The target is the bacterial S23 ribosomal protein: MRASAKGFEDLVVWQKAHQFVLAVYRLSRTFPRSEIYGLSSQFRRAAVSIAANIAEGFKKRSKADKLRFYNIAQGSIEESRYYLILVRDLEYGDVSELNRLIEEVSKLLESYSQVVRNSENKEVRI

The starting binder is a nanobody, numbered sequentially rather than by an antibody scheme: DVQLVESGGGLVQPGGSLRLSCAASGFTSSIYAMGWFRQAPGKEREFIGAIFWSDGFTSYAVSEKGRFTISRDNSKNTLYLQMNSLRPEDTAVYYCAAAKEPLIRGSVDEFDYWGQGTLVTVSS

A model of the two together, with the target as the first chain:
């Protein structure tokens, strides 16, 4: 739609993914210092990948290219879910907020991906 | 079916503040998000922002300059818009809207239910 998003920042899914990234940075600051280059680094990288791949996919013109990047973002969501399990099981912090955020990001990304998939135009600007 | 009723509009001086309310009734359990739009004379309806009903996450239009804050009171099924530092160009009819589906960018076509609007006039 031409009165569409002007940049990836207009996408609700990106905004929610960014919120998740910031929350991961806040939580991971409280991890044991031994994890600075371990779980803290790994988790932050996976979280950033979600938002970054959504942003990159936004600028792709073809339906197939957009969906490829959104699929990569979904993979980073799964990786992040694993890290949340680790944080819980290692007792590094309360994961309830991040679990809620990641589930909403996943839902929003799937909904957006479906709209892109069902688009009649081979070049998609949504 | 969902009914939305805005209130709190009126005349305010530049630099002033105003809080709009939107009461939702009916099948409100079906609502994914609620949001605010405005329409200035001769202009298209403009997305201000929305709040997700389940967790209270707010999403604002990129053009929003941070003078407006969206909040909710789930116990009353009420959406609020706090508007600060009002300017004459904020003069518009303000609309409450509700969506049954996840939002993508906050386009008018994503919202299923609409209120009748409340007029805000900022007079210099």

Every structure and binding outcome here is a computer prediction, not a measurement.

## Candidate 1: F57I + I104G

Given F57I + I104G, the variant is expected to bind far more weakly than the parent sequence, the best design so far and here the starting one. Binder F57, in CDR2, lies against target Q15, K16 and Q19. Binder I104, in CDR3, meets target Y112 and V115 and forms a backbone-to-backbone hydrogen bond with V12. Both mutations remove hydrophobic surface, and the model cannot place the variant reliably. Neither is kept.

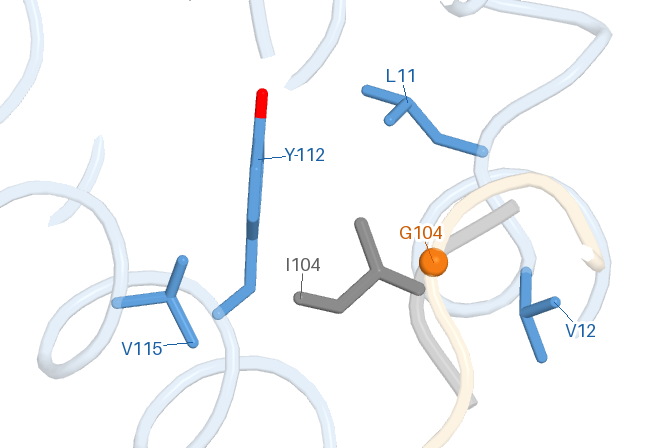
I104G overlaid on the parent's pose near target V12, Y112 and V115, with the old side chain gray, the new residue orange and target residues blue. In every panel, a dashed line is a polar contact in that particular model; the text goes by what most predictions agree on, which may be fewer bonds.

## Candidate 2: F52Y + D55S + F57I

In the model, F52Y + D55S + F57I appears to impair binding severely, so the parent stays. Binder F52 normally rests against target V12, K16 and L108, while binder D55 forms a salt bridge with that lysine. The mutations add a hydroxyl, remove the charge and replace the F57 ring. No dependable pose emerges, and any of them could be responsible.

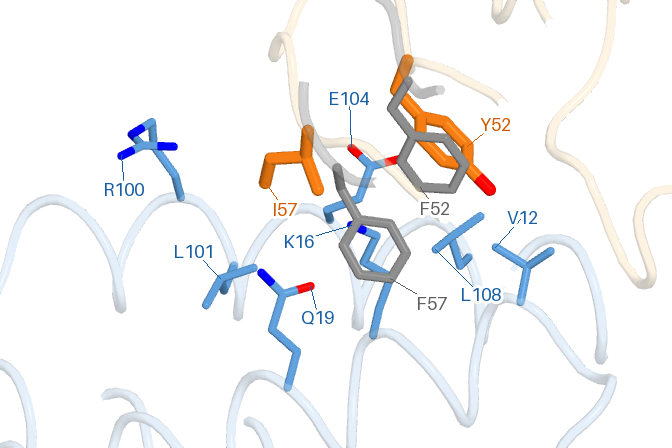
F52Y and F57I among target V12, K16, Q19 and L108.

## Candidate 3: P102G

The model's output for P102G is impaired binding, and the parent stands. Binder P102 sits against target S111, whereas glycine holds no lasting contact and the nanobody adopts a different pose. Proline restricts a backbone and glycine frees it, so this version of CDR3 may depend on the stiffness.

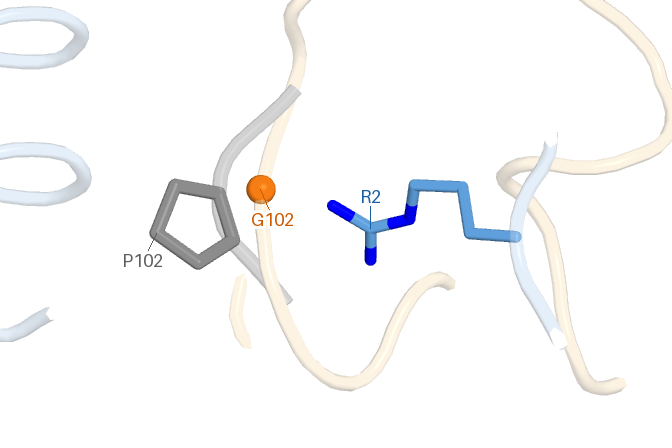
P102G, with the old binder overlaid on the new pose and target R2 drawn.

## Candidate 4: F52I + I104F

With F52I + I104F, predicted binding falls far short of the parent's, and the pair is dropped. The binder loses a ring beside target V12, K16 and L108 and gains one where isoleucine met target Y112 and V115. Both sites stay hydrophobic, which suggests shape matters, but there is no trustworthy pose to show how.

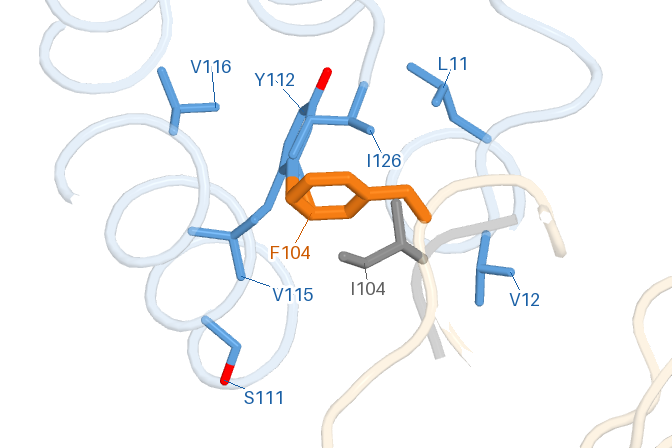
I104F near target V12, Y112, V115 and I126.

## Candidate 5: R105P

R105P appears to weaken modelled binding sharply and is discarded. Binder R105 lies along target S4, A5 and I126, all in loops. With proline there, the model finds no convincing placement. Proline lacks a backbone NH and allows few backbone angles, so it may distort CDR3 right beside the hydrogen bond to target V12.

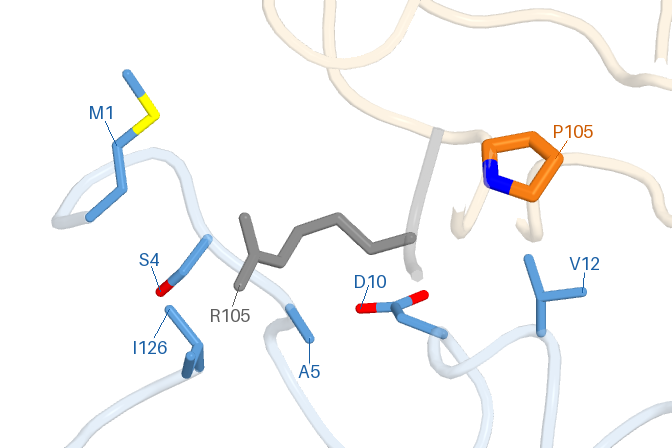
R105P overlaid on the parent's pose near target S4, A5 and I126.

## Candidate 6: R105T

For R105T, the model reports improved binding, making this the new parent sequence. Threonine keeps the contact with target A5, gives up S4 and I126, and picks up D10. A short polar side chain may fit comfortably against this loop, and the arginine's charge is apparently dispensable here.

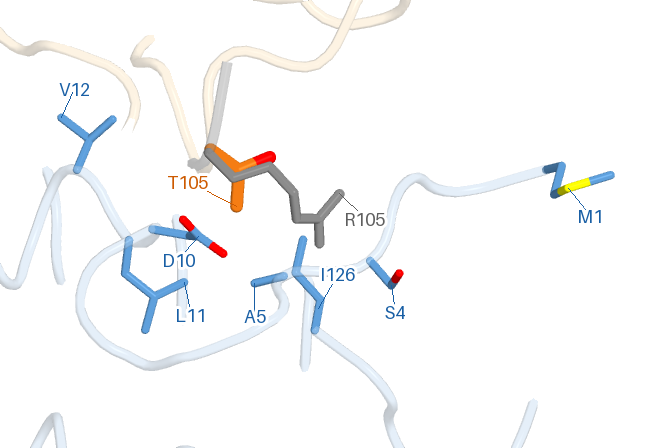
R105T beside target S4, A5, D10 and I126.

## Candidate 7: S107K

Given S107K, the variant is expected to fall short of its parent in binding, so serine stays. Binder S107 only grazes target A3. Lysine makes fuller contact there, and binder T105 gains target L11. These added contacts do not explain the decline.

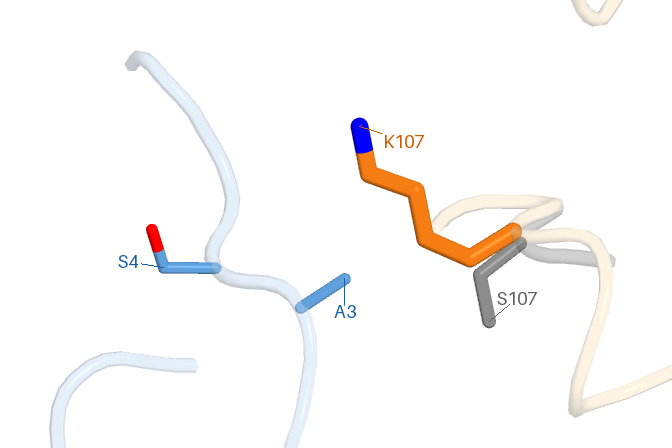
S107K next to target A3 and S4.

## Candidate 8: S54L + L103R

S54L + L103R appears to damage predicted binding badly and is not kept. In the parent, binder S54 skims target E104 and binder L103 leans on target V12. The variant cannot be positioned with confidence. A greasy side chain beside an acid and a charge beside a valine are both plausible mismatches.

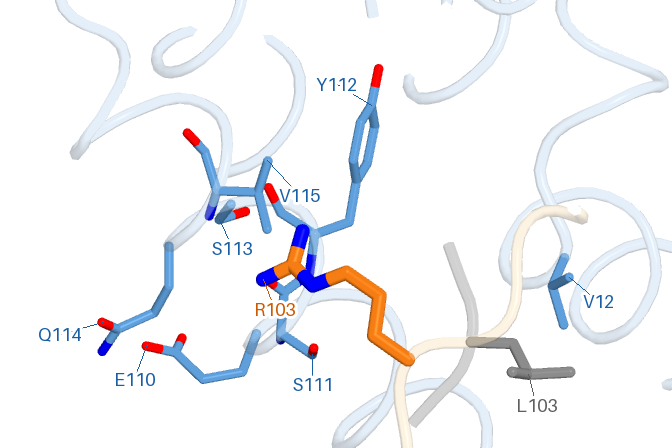
L103R overlaid on the parent's pose near target V12, S111 and V115.

## Candidate 9: I104N + G106F

The prediction for I104N + G106F is improved binding, and both mutations join the parent sequence. Binder N104 keeps the backbone bond to target V12 and the contact with Y112, trading V115 and I126 for a hydrogen bond to S111. Binder G106 had no stable partner, but phenylalanine reaches target D10, V12 and Q15. CDR2 also adjusts: D55 gains a hydrogen bond to target Q19, while F57 leaves target Q15 and K16. This comparison alone cannot divide the credit.

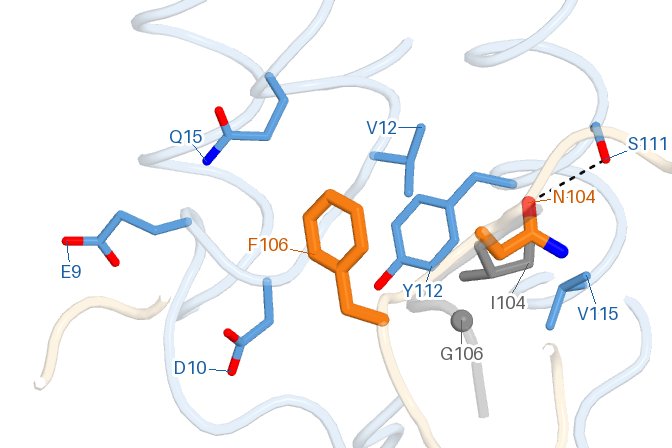
I104N and G106F with target D10, V12, Q15, S111 and Y112.

## Candidate 10: L103M + T105M + F106I

With L103M + T105M + F106I, expected binding drops far below that of the parent, which is retained. Binder L103 and F106 both cover target V12, with T105 lightly touching the surface nearby. The variant yields no reliable complex. Flexible methionines and the loss of the ring may spoil the fit around that valine.

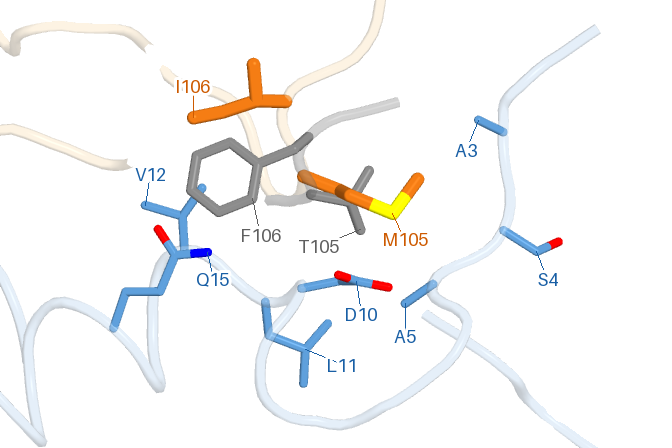
T105M and F106I near target A5, D10, V12 and Q15.

## Candidate 11: N104W

N104W appears to impair computed binding greatly, so asparagine stays. Tryptophan preserves the backbone bond to target V12, adds a hydrogen bond with Y112, and spreads onto R2, V115 and I126, though the bond to S111 goes. The contacts hardly account for so large a fall. Perhaps the bulky ring strains the loop.

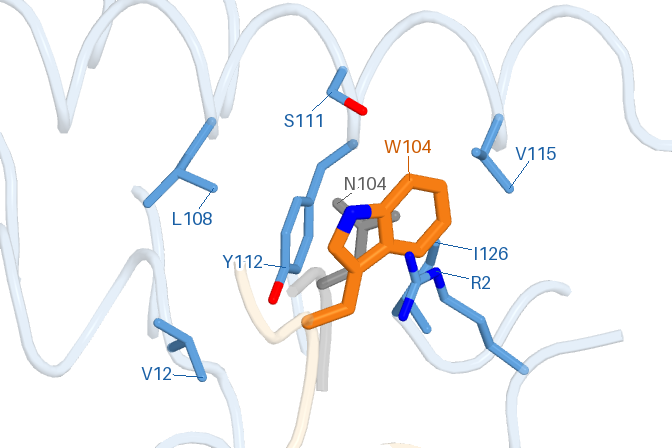
N104W among target R2, V12, S111, Y112, V115 and I126.

## Candidate 12: T105V

The model returns impaired binding for T105V, and the parent is unchanged. Valine resembles threonine in shape but has a methyl in place of the hydroxyl. It settles against target A5, which threonine only brushed, while binder F106 loses target D10 and Q15. The cost may therefore come through the neighboring ring.

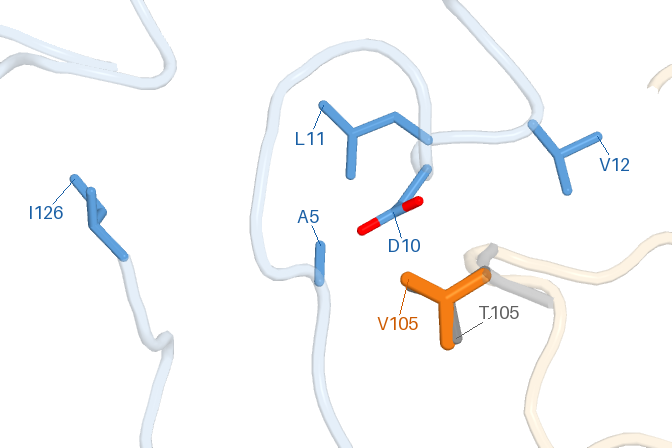
T105V beside target A5, D10, L11 and V12.

## Candidate 13: P102G + N104I + T105R

Given P102G + N104I + T105R, the variant is expected to surpass the parent sequence in binding, and it takes over that role. Binder I104 gives up the hydrogen bond to target S111 but regains V115. Binder R105 lies against target A5 and hydrogen-bonds to the backbone of A3. Position 102 makes only glancing contact before and after. Elsewhere, binder Y32 gains target L108 and binder F106 loses target D10.

Positions 104 and 105 now hold their starting residues, so this design differs from candidate 3 only by G106F. That isolates the phenylalanine as a predicted benefit in this loop, perhaps because it anchors an otherwise mobile CDR3.

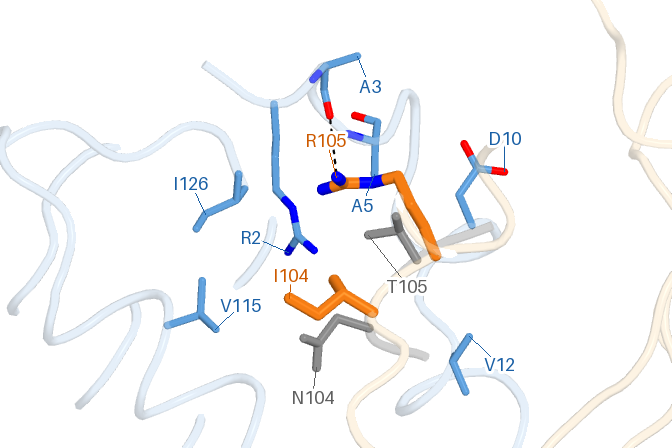
N104I and T105R with target A3, A5, V12 and V115.

## Candidate 14: Y32K + D109W + E110T

Y32K + D109W + E110T appears to cut predicted binding drastically and is rejected. Binder D109 and E110 each form a salt bridge with target R2, while Y32, in CDR1, hydrogen-bonds to target E104 and touches L108. No credible pose remains. Removing both acids is a likely cost, though it cannot be separated from losing the tyrosine.

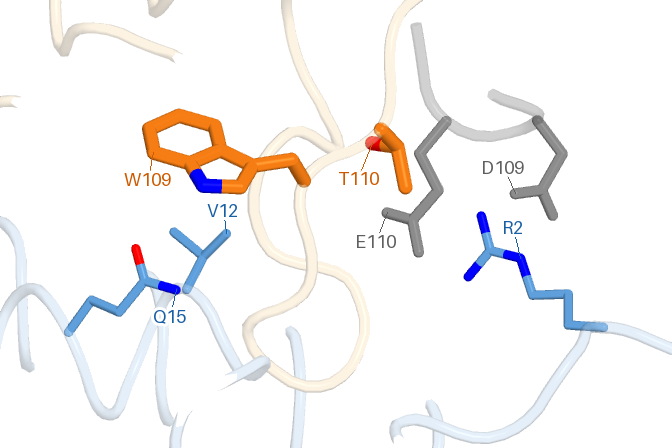
D109W and E110T overlaid on the parent's pose, with target R2, V12 and Q15.

## Candidate 15: S54N + G102N

The model's output for S54N + G102N is essentially unaltered binding, so the parent stays. Binder N54 loses serine's faint contact with target E104, and binder N102 grazes target S111 as glycine did. Both positions seem peripheral. Binder Y32 and I104 also let go of target L108 and V115, respectively, at no evident net cost.

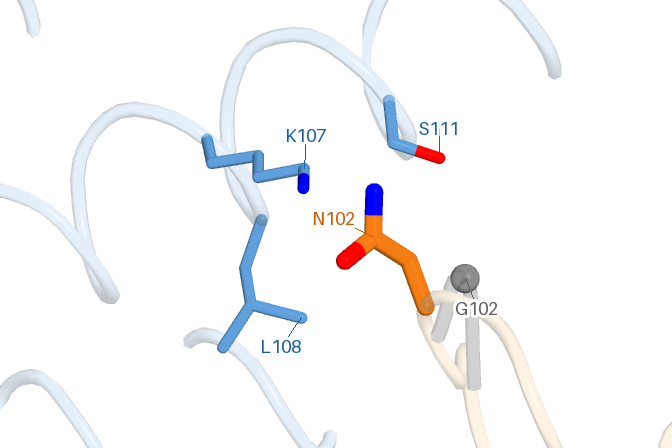
G102N near target K107, L108 and S111.

## Candidate 16: R105F + F106Y + E110D

With R105F + F106Y + E110D, the variant is expected to bind less well than the parent and is set aside. Binder F105 exchanges arginine's hydrogen bond to target A3 for contacts with target D10, L11 and F58. Binder Y106 keeps target V12 and adds a hydrogen bond to Q15. Binder D110, a carbon shorter than glutamate, no longer bridges to target R2. The lost polar links may outweigh the gains.

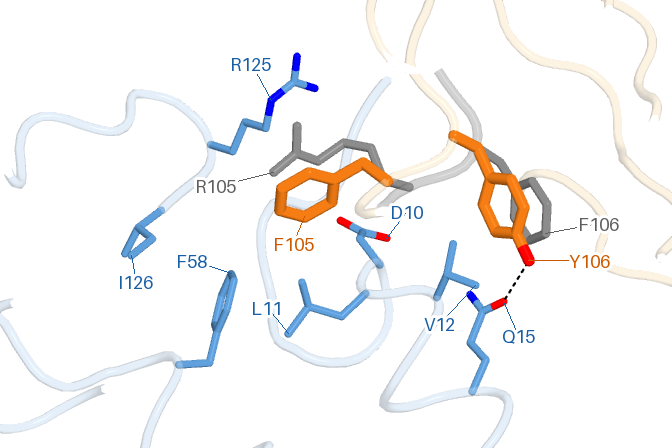
R105F and F106Y among target D10, L11, V12, Q15 and F58.

## The best design and what the target favors

Candidate 13 is the best overall, differing from the start by P102G + G106F. Its predicted binding is far better than the starting design's, although the modelled interface is only moderately confident.

Its sequence is: DVQLVESGGGLVQPGGSLRLSCAASGFTSSIYAMGWFRQAPGKEREFIGAIFWSDGFTSYAVSEKGRFTISRDNSKNTLYLQMNSLRPEDTAVYYCAAAKEGLIRFSVDEFDYWGQGTLVTVSS

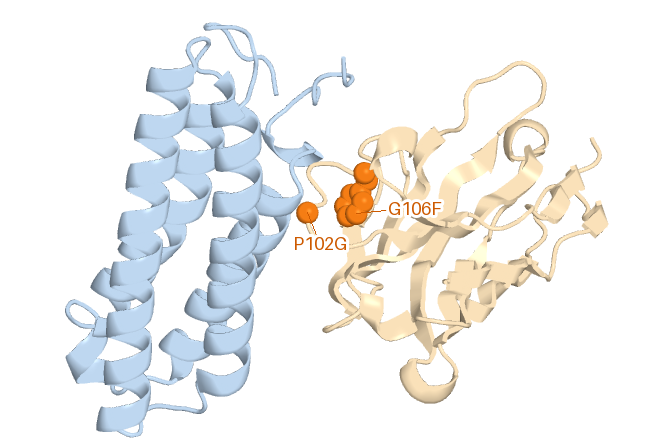
The final complex, with the target pale blue, the binder pale orange and the side chains that differ from the start as orange spheres.

The predictions favor a CDR3 built around target V12, with leucine at binder position 103, a backbone hydrogen bond from 104 and an aromatic ring at 106, where phenylalanine has the clearest support. Position 104 suits a medium-sized side chain, isoleucine or asparagine, against target Y112. Position 105 does best with a polar residue, threonine or arginine depending on its neighbors, and glycine at 102 fares well only in designs that also carry F106.

Around that center, the favored design pairs binder D109 and E110 with target R2, binder D55 with target K16, and binder S59 with target Q15. It also keeps aromatic rings at 32, 52 and 57, facing target E104, V12 and Q19, respectively. Support for these is less direct, coming from modelled contacts and combined mutations.

The predictions argue against tryptophan at 104, proline or valine at 105, lysine at 107, and combinations that strip away the aromatic rings or salt bridges. Extra contact alone is a poor guide, since a larger side chain can touch more of this target and still lower predicted binding.